Target: the lysozyme inhibitor LprI N-terminal domain-containing protein from Acinetobacter, whose residues carry no prefix: MSNQDQEKFILMPAELSLETATKRAEEQLAENFGIFKNMNRYCTEQELTRQKSRWIEKRAGELQDQYRALVKVVGRTSC

Starting antibody Fv, with heavy (H:) and light (L:) chains each numbered sequentially: VH: EVKLLESGGGLVKPGGSLKLSCTASGIDISKYYMSWVRQIPEKRLEWVASIDLQGDAFYPDSVAGRFTISRDNVRNILYLQMSSLRSEDTALYYCARSGSISYWGQGTLVTVSS VL: DIVMTQAAFSNPVTLGTSASISCRSTKSLLYNDGNTYLYWYLQKPGQSPQLLIYQLSNRASGVPNRFSSSGSGTDFTLRISRVEAEDVGVYYCAQALELPYTFGGGTKLEIK

Computed backbone of the complex, before any changes:
């Protein structure tokens, strides 16, 4: 019996909060904003604002989903 | 730890072609925008190409139609196919995780000379 | 295209004193969402560029708080308090507001 059979588990929050995921999504969009504007270059400013909000919301959900998959593979939920 | 390692640079004649590779570890490049940025020695940095999450590519006019960014998600490799090379394409070529451009490789040197 | 302009050299500074590096853009980088799409990079001798500041004033991870950045929509300043020997290198500003992404020509930090 080796210690490799007793993998250390890591106590992790059960979820990535929506607030944290949204902030991360906003940072990622800002870092790629020129591409985002180019993809939406025919939008009015109002349409672009809506597309930005939708992108952030979708990306935040993706980050939460990726976090859930990580927690199931490598760690146990806490509190 | 994220590591990006460029390769494939070298000496090529004007009008020639070269394919650069960027091997990534510690990051799944299919999940991020990725970029190529070049630097003429001791001169300005120039954005050269980006690829988004869907595989759509973006280029400045200086290389549009001559360069193609692509990636192999299975091997986790980013590519830059360069054709119709000119002397002004001589530079150190970095691959970078786009967006932040906070993870840069060490660069691979491309020299275009007769 | 948005042109980013920097002087090639800073005013020389003594170790332990403050330095300022200026950058100007030909178009406002302040967008109607309240964000300013201005970035600072440091390239130390023999190294690839590394991010210092994103979105005008936010320090990248691991960057000491002696680095700060401020500005208007077109005029930007990176300040380095208490300059250290490890701060030597070339500082680039860059914009990510629109394609093509563009960099300034770089400012070499000089120490007396």
């Amino acid at each position: 019996m080796s210690n490799q059979d007793q993998e250390k588990f890591i106590l992790m929050p059960a979820e990535l909060s929506l607030e944290t995921a949204t902030k991360r999504a906003e940072e990622q969009l800002a870092e790629n904003f020129g591409i985002f504007k180019n993809m939406n270059r025919y939008c009015t400013e109002q349409e672009l604002t809506r597309q930005k909000s939708r992108w952030i919301e979708k990306r935040a959900g993706e980050l939460q989903d990726q976090y859930r998959a990580l927690v199931k593979v490598v760690g146990r939920t806490s509190c | 730890e994220v590591k990006l390692l460029e390769s494939g640079g070298g000496l090529v004649k004007p009008g020639g072609s070269l394919k650069l590779s960027c091997t990534a570890s510690g990051i799944d490049i299919s999940k991020y925008y990725m970029s190529w940025v070049r630097q003429i020695p001791e001169k300005r940095l120039e954005w050269v190409a980006s690829i988004d999450l869907q595989g759509d590519a973006f280029y400045p006019d200086s290389v549009a139609g001559r360069f193609t960014i692509s990636r192999d998600n299975v091997r986790n490799i980013l590519y830059l196919q360069m054709s119709s090379l000119r002397s002004e394409d001589t530079a150190l070529y970095y691959c970078a995780r786009s967006g932040s451009i906070s993870y840069w490789g060490q660069g691979t040197l491309v020299t275009v000379s007769s | 295209d948005i042109v980013m302009t920097q002087a090639a050299f800073s005013n020389p500074v003594t170790l332990g004193t403050s330095a300022s590096i200026s950058c100007r853009s030909t178009k406002s980088l302040l967008y109607n969402d309240g964000n300013t799409y201005l970035y600072w990079y440091l390239q130390k001798p023999g190294q690839s560029p590394q991010l210092l500041i994103y979105q005008l004033s936010n320090r990248a991870s691991g960057v000491p708080n002696r680095f700060s950045s401020s500005g208007s929509g077109t005029d930007f300043t990176l300040r380095i308090s208490r300059v250290e020997a490890e701060d030597v290198g070339v500082y680039y500003c860059a914009q990510a507001l629109e394609l093509p992404y563009t960099f300034g020509g770089g400012t070499k930090l000089e120490i007396k």

All structures and binding effects here come from computation, not measurement.

## Variant 1

Q: H:S100 in CDR-H3 touches E31 and hydrogen-bonds to it through the backbone, while L:L97 in CDR-L3 rests on F33. Should H:S100L + L:L97Y go into affinity maturation?

A: Yes; predicted binding improves, making this the reference. H:L100 still touches E31, though that hydrogen bond and one from L:Y101 to G34 disappear. L:Y97 covers both F33 and K37. Its broader ring may help, but neither replacement is tested alone.

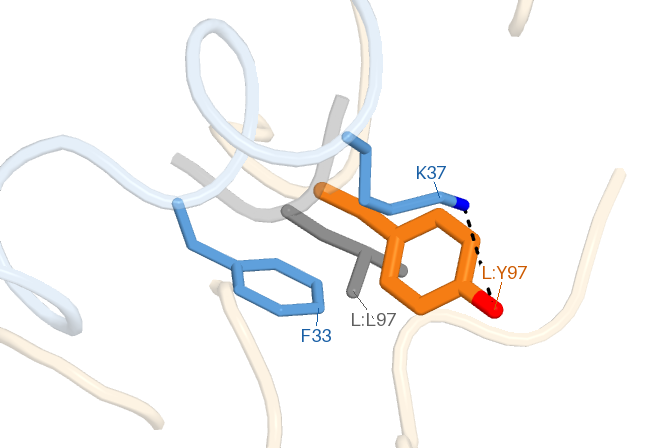
L:L97Y beside F33 and K37, with the old side chain gray, the new one orange and target residues blue. Only one of the repeated predictions is pictured each time, with dashes for its possible hydrogen bonds; the text counts only contacts that most of the models share.

## Variant 2

Q: H:F58 in CDR-H2 lies against I35 and M39, and H:S98 in CDR-H3 grazes E31 and N32. Does H:F58Y + H:S98P hurt binding?

A: Yes, predicted binding weakens, and no reliable pose emerges. A hydroxyl may suit the nonpolar patch poorly, or proline may distort the loop.

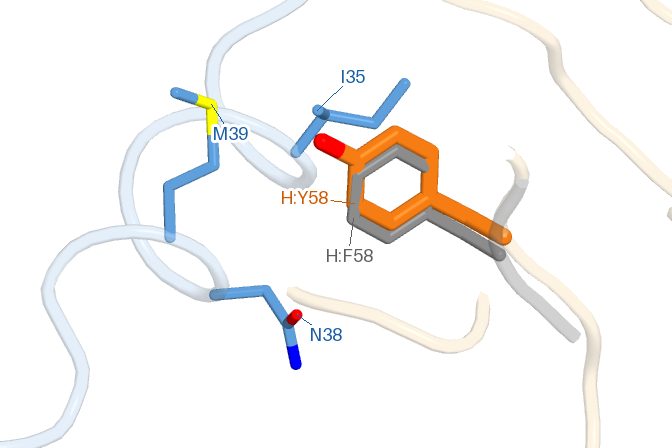
H:F58Y with target I35, N38 and M39.

## Variant 3

Q: L:L99 in CDR-L3 nestles against G34, I35 and N38. Would L:L99N disrupt binding?

A: Yes, severely, in the prediction. The binder's placement becomes uncertain. Asparagine is near leucine in size but polar, so it probably covers G34 and I35 poorly.

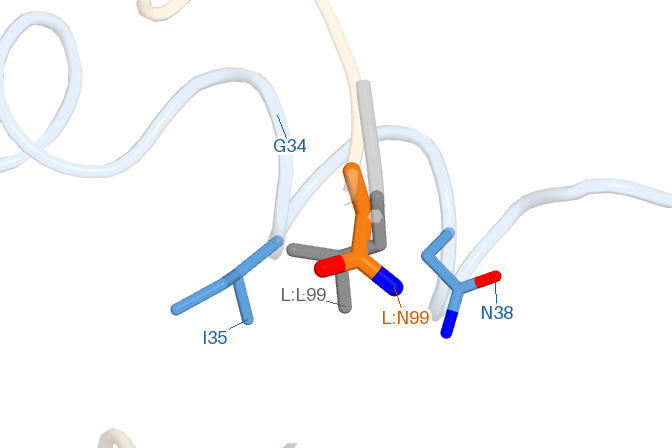
L:L99N with target G34, I35 and N38.

## Variant 4

Q: Does L:L99V improve complementarity where leucine meets G34, I35 and N38?

A: No, computed binding is far worse, with no dependable pose. Valine is nonpolar but shorter and branched nearer the backbone, suggesting that reach and shape also matter.

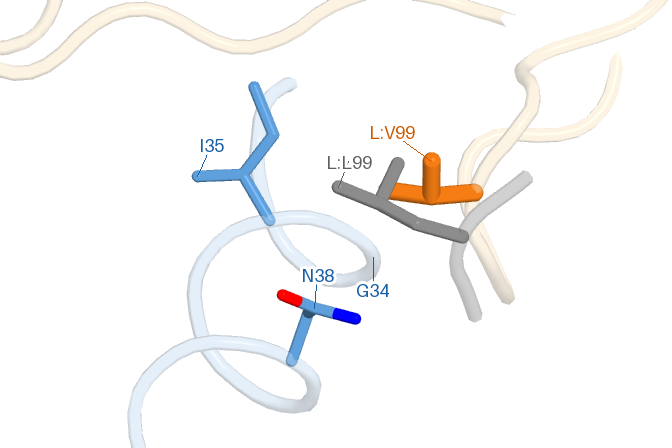
L:L99V with target G34, I35 and N38.

## Variant 5

Q: H:G99 in CDR-H3 brushes E31, and L:L99 covers G34, I35 and N38. Is H:G99H + L:L99N worth taking forward?

A: No; it is predicted to undermine binding badly, leaving the pose unresolved. L:L99N does so alone, so we learn only that histidine does not rescue it.

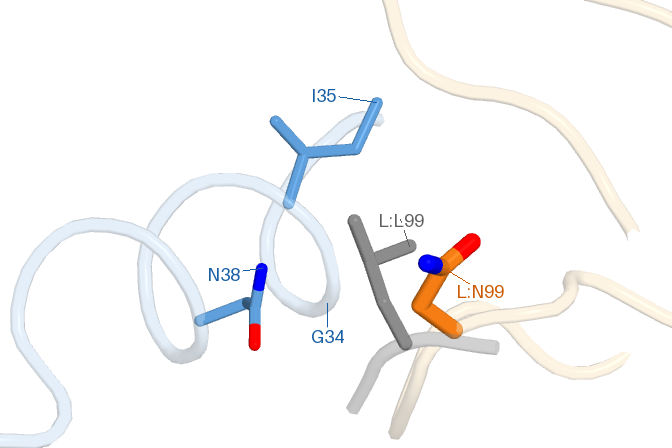
L:L99N with target G34, I35 and N38.

## Variant 6

Q: H:R97 and L:D33 form salt bridges with E31 and K52, respectively. L:Y31 contacts F33 and L48, and L:Y97 contacts F33 and K37. Does H:R97K + L:Y31G + L:D33T + L:Y97F hurt binding?

A: Yes, predicted binding drops sharply, and the binder cannot be placed reliably. Glycine removes a ring from CDR-L1 and threonine removes the charge facing K52. Both are plausible causes, but neither is isolated.

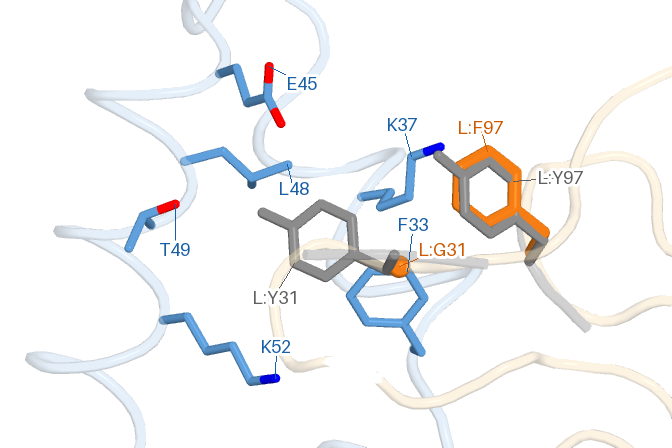
L:Y97F and L:Y31G, laid onto the reference pose, with target F33, K37, E45, L48, T49 and K52.

## Variant 7

Q: L:Y37 in CDR-L1 sits against A30 and F33. Would L:Y37W disrupt binding?

A: Yes, a large loss is predicted, and no convincing pose remains. Tryptophan's double ring is probably too bulky for this space.

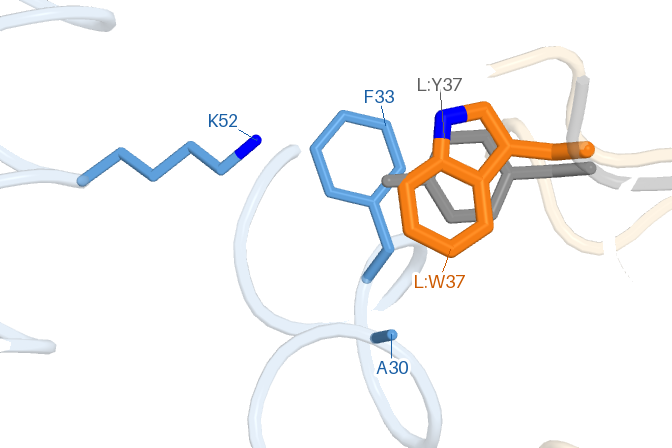
L:Y37W with target A30, F33 and K52.

## Variant 8

Q: H:D52 in CDR-H2 skims M39, and L:L99 meets G34, I35 and N38. Does H:D52S + L:L99I improve complementarity?

A: No, modelled binding worsens. H:S52 makes no lasting contact, while L:I99 keeps leucine's partners. Contacts appear with A30 and R59, but L:Y97 leaves F33 and L:E98 loses its salt bridge to K37. Isoleucine's different branching may unsettle CDR-L3, though the serine could also contribute.

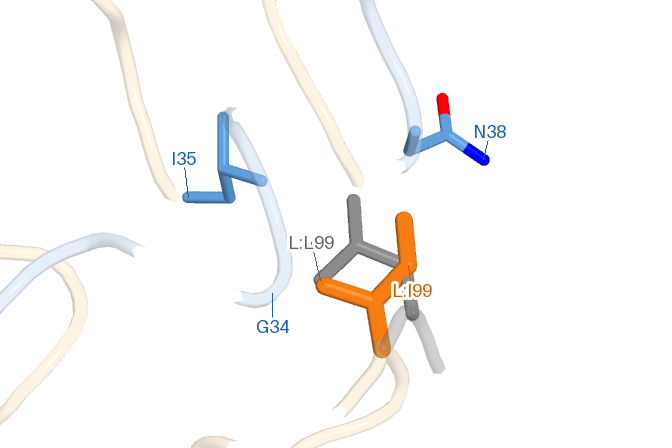
L:L99I with target G34, I35 and N38.

## Variant 9

Q: H:Y33 in CDR-H1 contacts N32 and I35. L:Y101 in CDR-L3 lies on G34 and hydrogen-bonds to the I35 backbone. Should H:Y33F + L:Y101R go into affinity maturation?

A: No; predicted binding declines. H:F33 keeps its partners and adds W55, and contacts appear elsewhere with K52, R59 and Q66. However, L:R101 only grazes E31, so losing tyrosine's hold on G34 and I35 is the likelier cause.

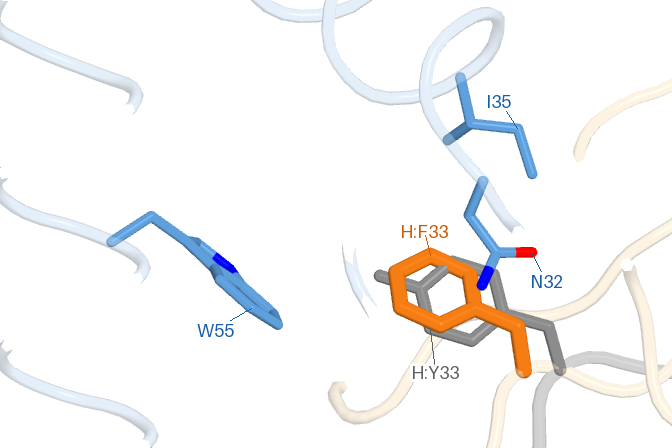
H:Y33F with target N32, I35 and W55.

## Variant 10

Q: L:Y31 in CDR-L1 leans on F33 and L48. Does L:Y31F hurt binding?

A: No, it is predicted to help, and this becomes the reference. The ring keeps both partners. Elsewhere, L:N32 loses its hydrogen bond to E45, and the H:K31 backbone gains one to Q28. Dropping the hydroxyl probably suits the ring's nonpolar neighbours.

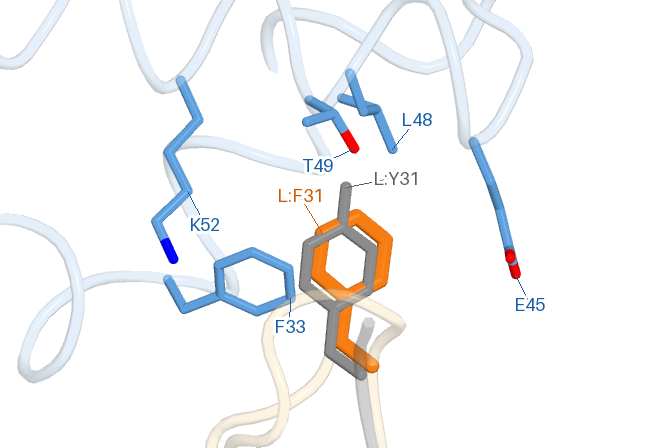
L:Y31F with target F33, E45, L48, T49 and K52.

## Variant 11

Q: H:K31 in CDR-H1 bonds to Q28 through its backbone. In CDR-L1, L:L30 has no persistent contact and L:N35 brushes A30 and K52. L:Y97 lies on F33 and K37, hydrogen-bonding to the latter. Would H:K31F + L:L30V + L:N35I + L:Y97F disrupt binding?

A: No, computed binding is enhanced, giving a new reference. H:F31 keeps the Q28 bond, adds a backbone bond to R59 and settles against L63 and Q66. L:F97 retains its packing without the hydrogen bond, while L:V30 and L:I35 make little or no contact. The new heavy-chain packing plausibly explains the gain, though it is not isolated.

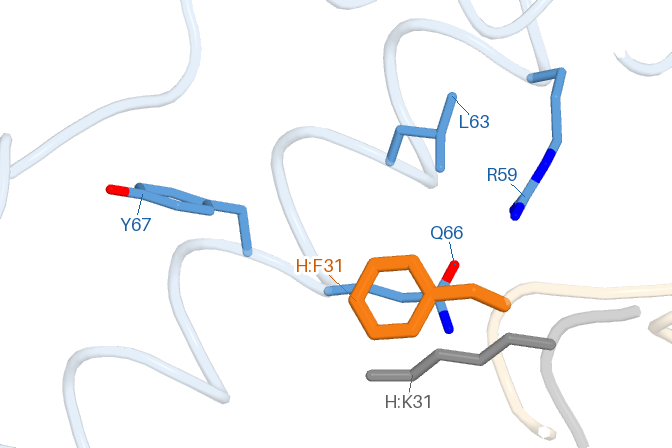
H:K31F with target R59, L63, Q66 and Y67.

## Variant 12

Q: H:S30 grazes Q66, H:F58 covers I35 and M39, L:E98 pairs with the charge of K37, and L:L99 meets G34, I35 and N38. Does H:S30N + H:F58K + L:E98Q + L:L99F improve complementarity?

A: No, predicted binding is much worse, with no trustworthy pose. A charge on a nonpolar patch, a lost salt bridge and extra bulk at L:99 could each contribute.

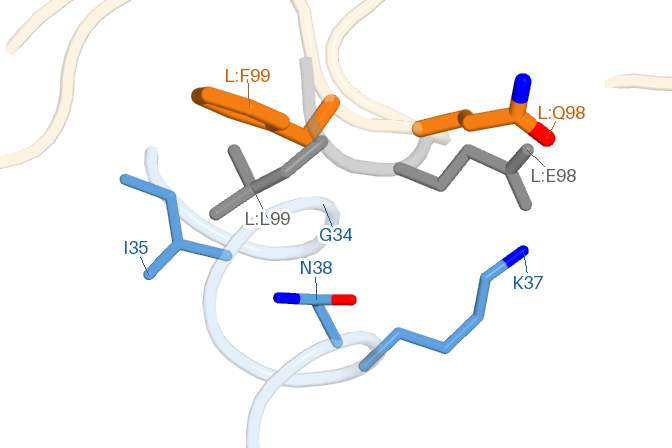
L:L99F and L:E98Q with target G34, I35, K37 and N38.

## Variant 13

Q: In the reference, neither H:L100 nor H:I101 in CDR-H3 touches the target consistently. Is H:L100S + H:I101F worth taking forward?

A: Yes; it is predicted to boost binding and becomes the reference. The restored serine touches E31 with a backbone-to-backbone hydrogen bond, although L:Y101 loses a bond to G34. H:F101 makes no stable contact, so any effect is probably indirect. The replacements cannot be separated, but the result suggests that leucine was not what helped variant 1.

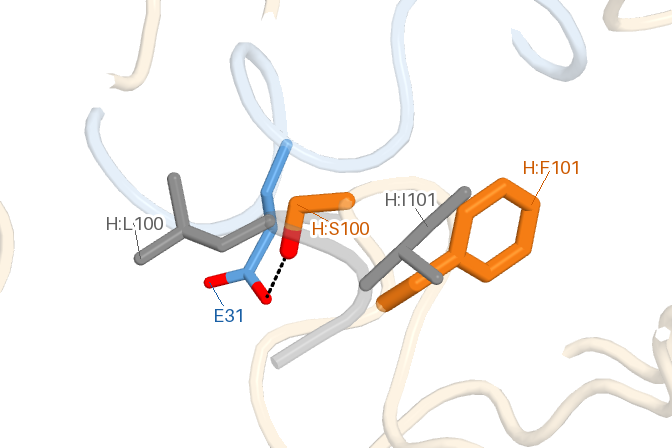
H:L100S and H:I101F with target E31.

## Variant 14

Q: H:Y33 contacts N32, I35 and W55; H:F58 contacts I35 and M39; L:F97 contacts F33 and K37; and L:L99 contacts G34, I35 and N38. Does H:Y33E + H:F58D + L:F97L + L:L99F hurt binding?

A: Yes, predicted binding falls steeply, and the pose is uncertain. Putting acids in place of the rings around I35 is probably costly, though the CDR-L3 replacements may share the blame.

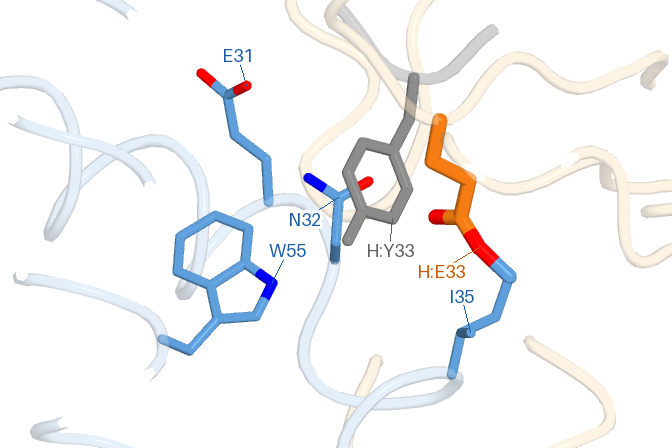
H:Y33E with target E31, N32, I35 and W55.

## Variant 15

Q: H:S30 in CDR-H1 now hydrogen-bonds to Q66 through its backbone. Would H:S30Q disrupt binding?

A: No, predicted binding looks essentially undisturbed, and the reference stays. H:Q30 has no regular contact and H:F31 slips off L63, suggesting that this edge tolerates some change.

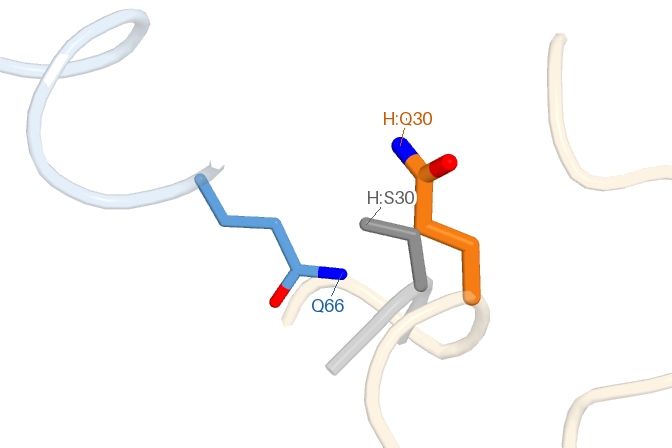
H:S30Q with target Q66.

## What the target wants

Variant 13 is the best overall, with a confidently modelled interface and far better predicted binding than the start. It carries H:K31F + H:I101F + L:L30V + L:Y31F + L:N35I + L:L97F.

Final sequence: VH: EVKLLESGGGLVKPGGSLKLSCTASGIDISFYYMSWVRQIPEKRLEWVASIDLQGDAFYPDSVAGRFTISRDNVRNILYLQMSSLRSEDTALYYCARSGSFSYWGQGTLVTVSS VL: DIVMTQAAFSNPVTLGTSASISCRSTKSLVFNDGITYLYWYLQKPGQSPQLLIYQLSNRASGVPNRFSSSGSGTDFTLRISRVEAEDVGVYYCAQAFELPYTFGGGTKLEIK

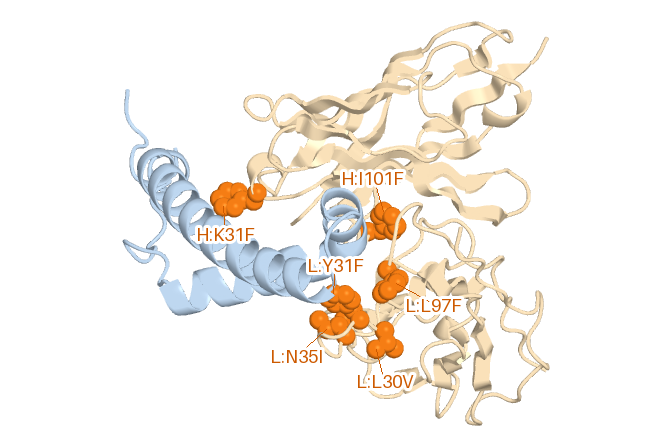
The final complex, with the target pale blue, the binder pale orange and side chains that differ from the start as orange spheres.

The predictions favor close, largely aromatic packing around the target's helical F33, G34 and I35. Around F33, they favor phenylalanine at L:31 and L:97 and tyrosine at L:37. Around G34 and I35, they favor leucine at L:99, tyrosine at L:101 and rings at H:33 and H:58. Phenylalanine at H:31 extends the interface toward L63 and Q66.

The favored design also keeps acids at L:33 and L:98, facing K52 and K37, and small residues at H:98 to H:100, hydrogen-bonding to E31 and N32.

The clearest things to avoid are a polar or shorter side chain at L:99 and tryptophan at L:37. Charged replacements for the rings around I35 and removal of the salt bridges also look unfavorable, although that evidence comes only from combined replacements.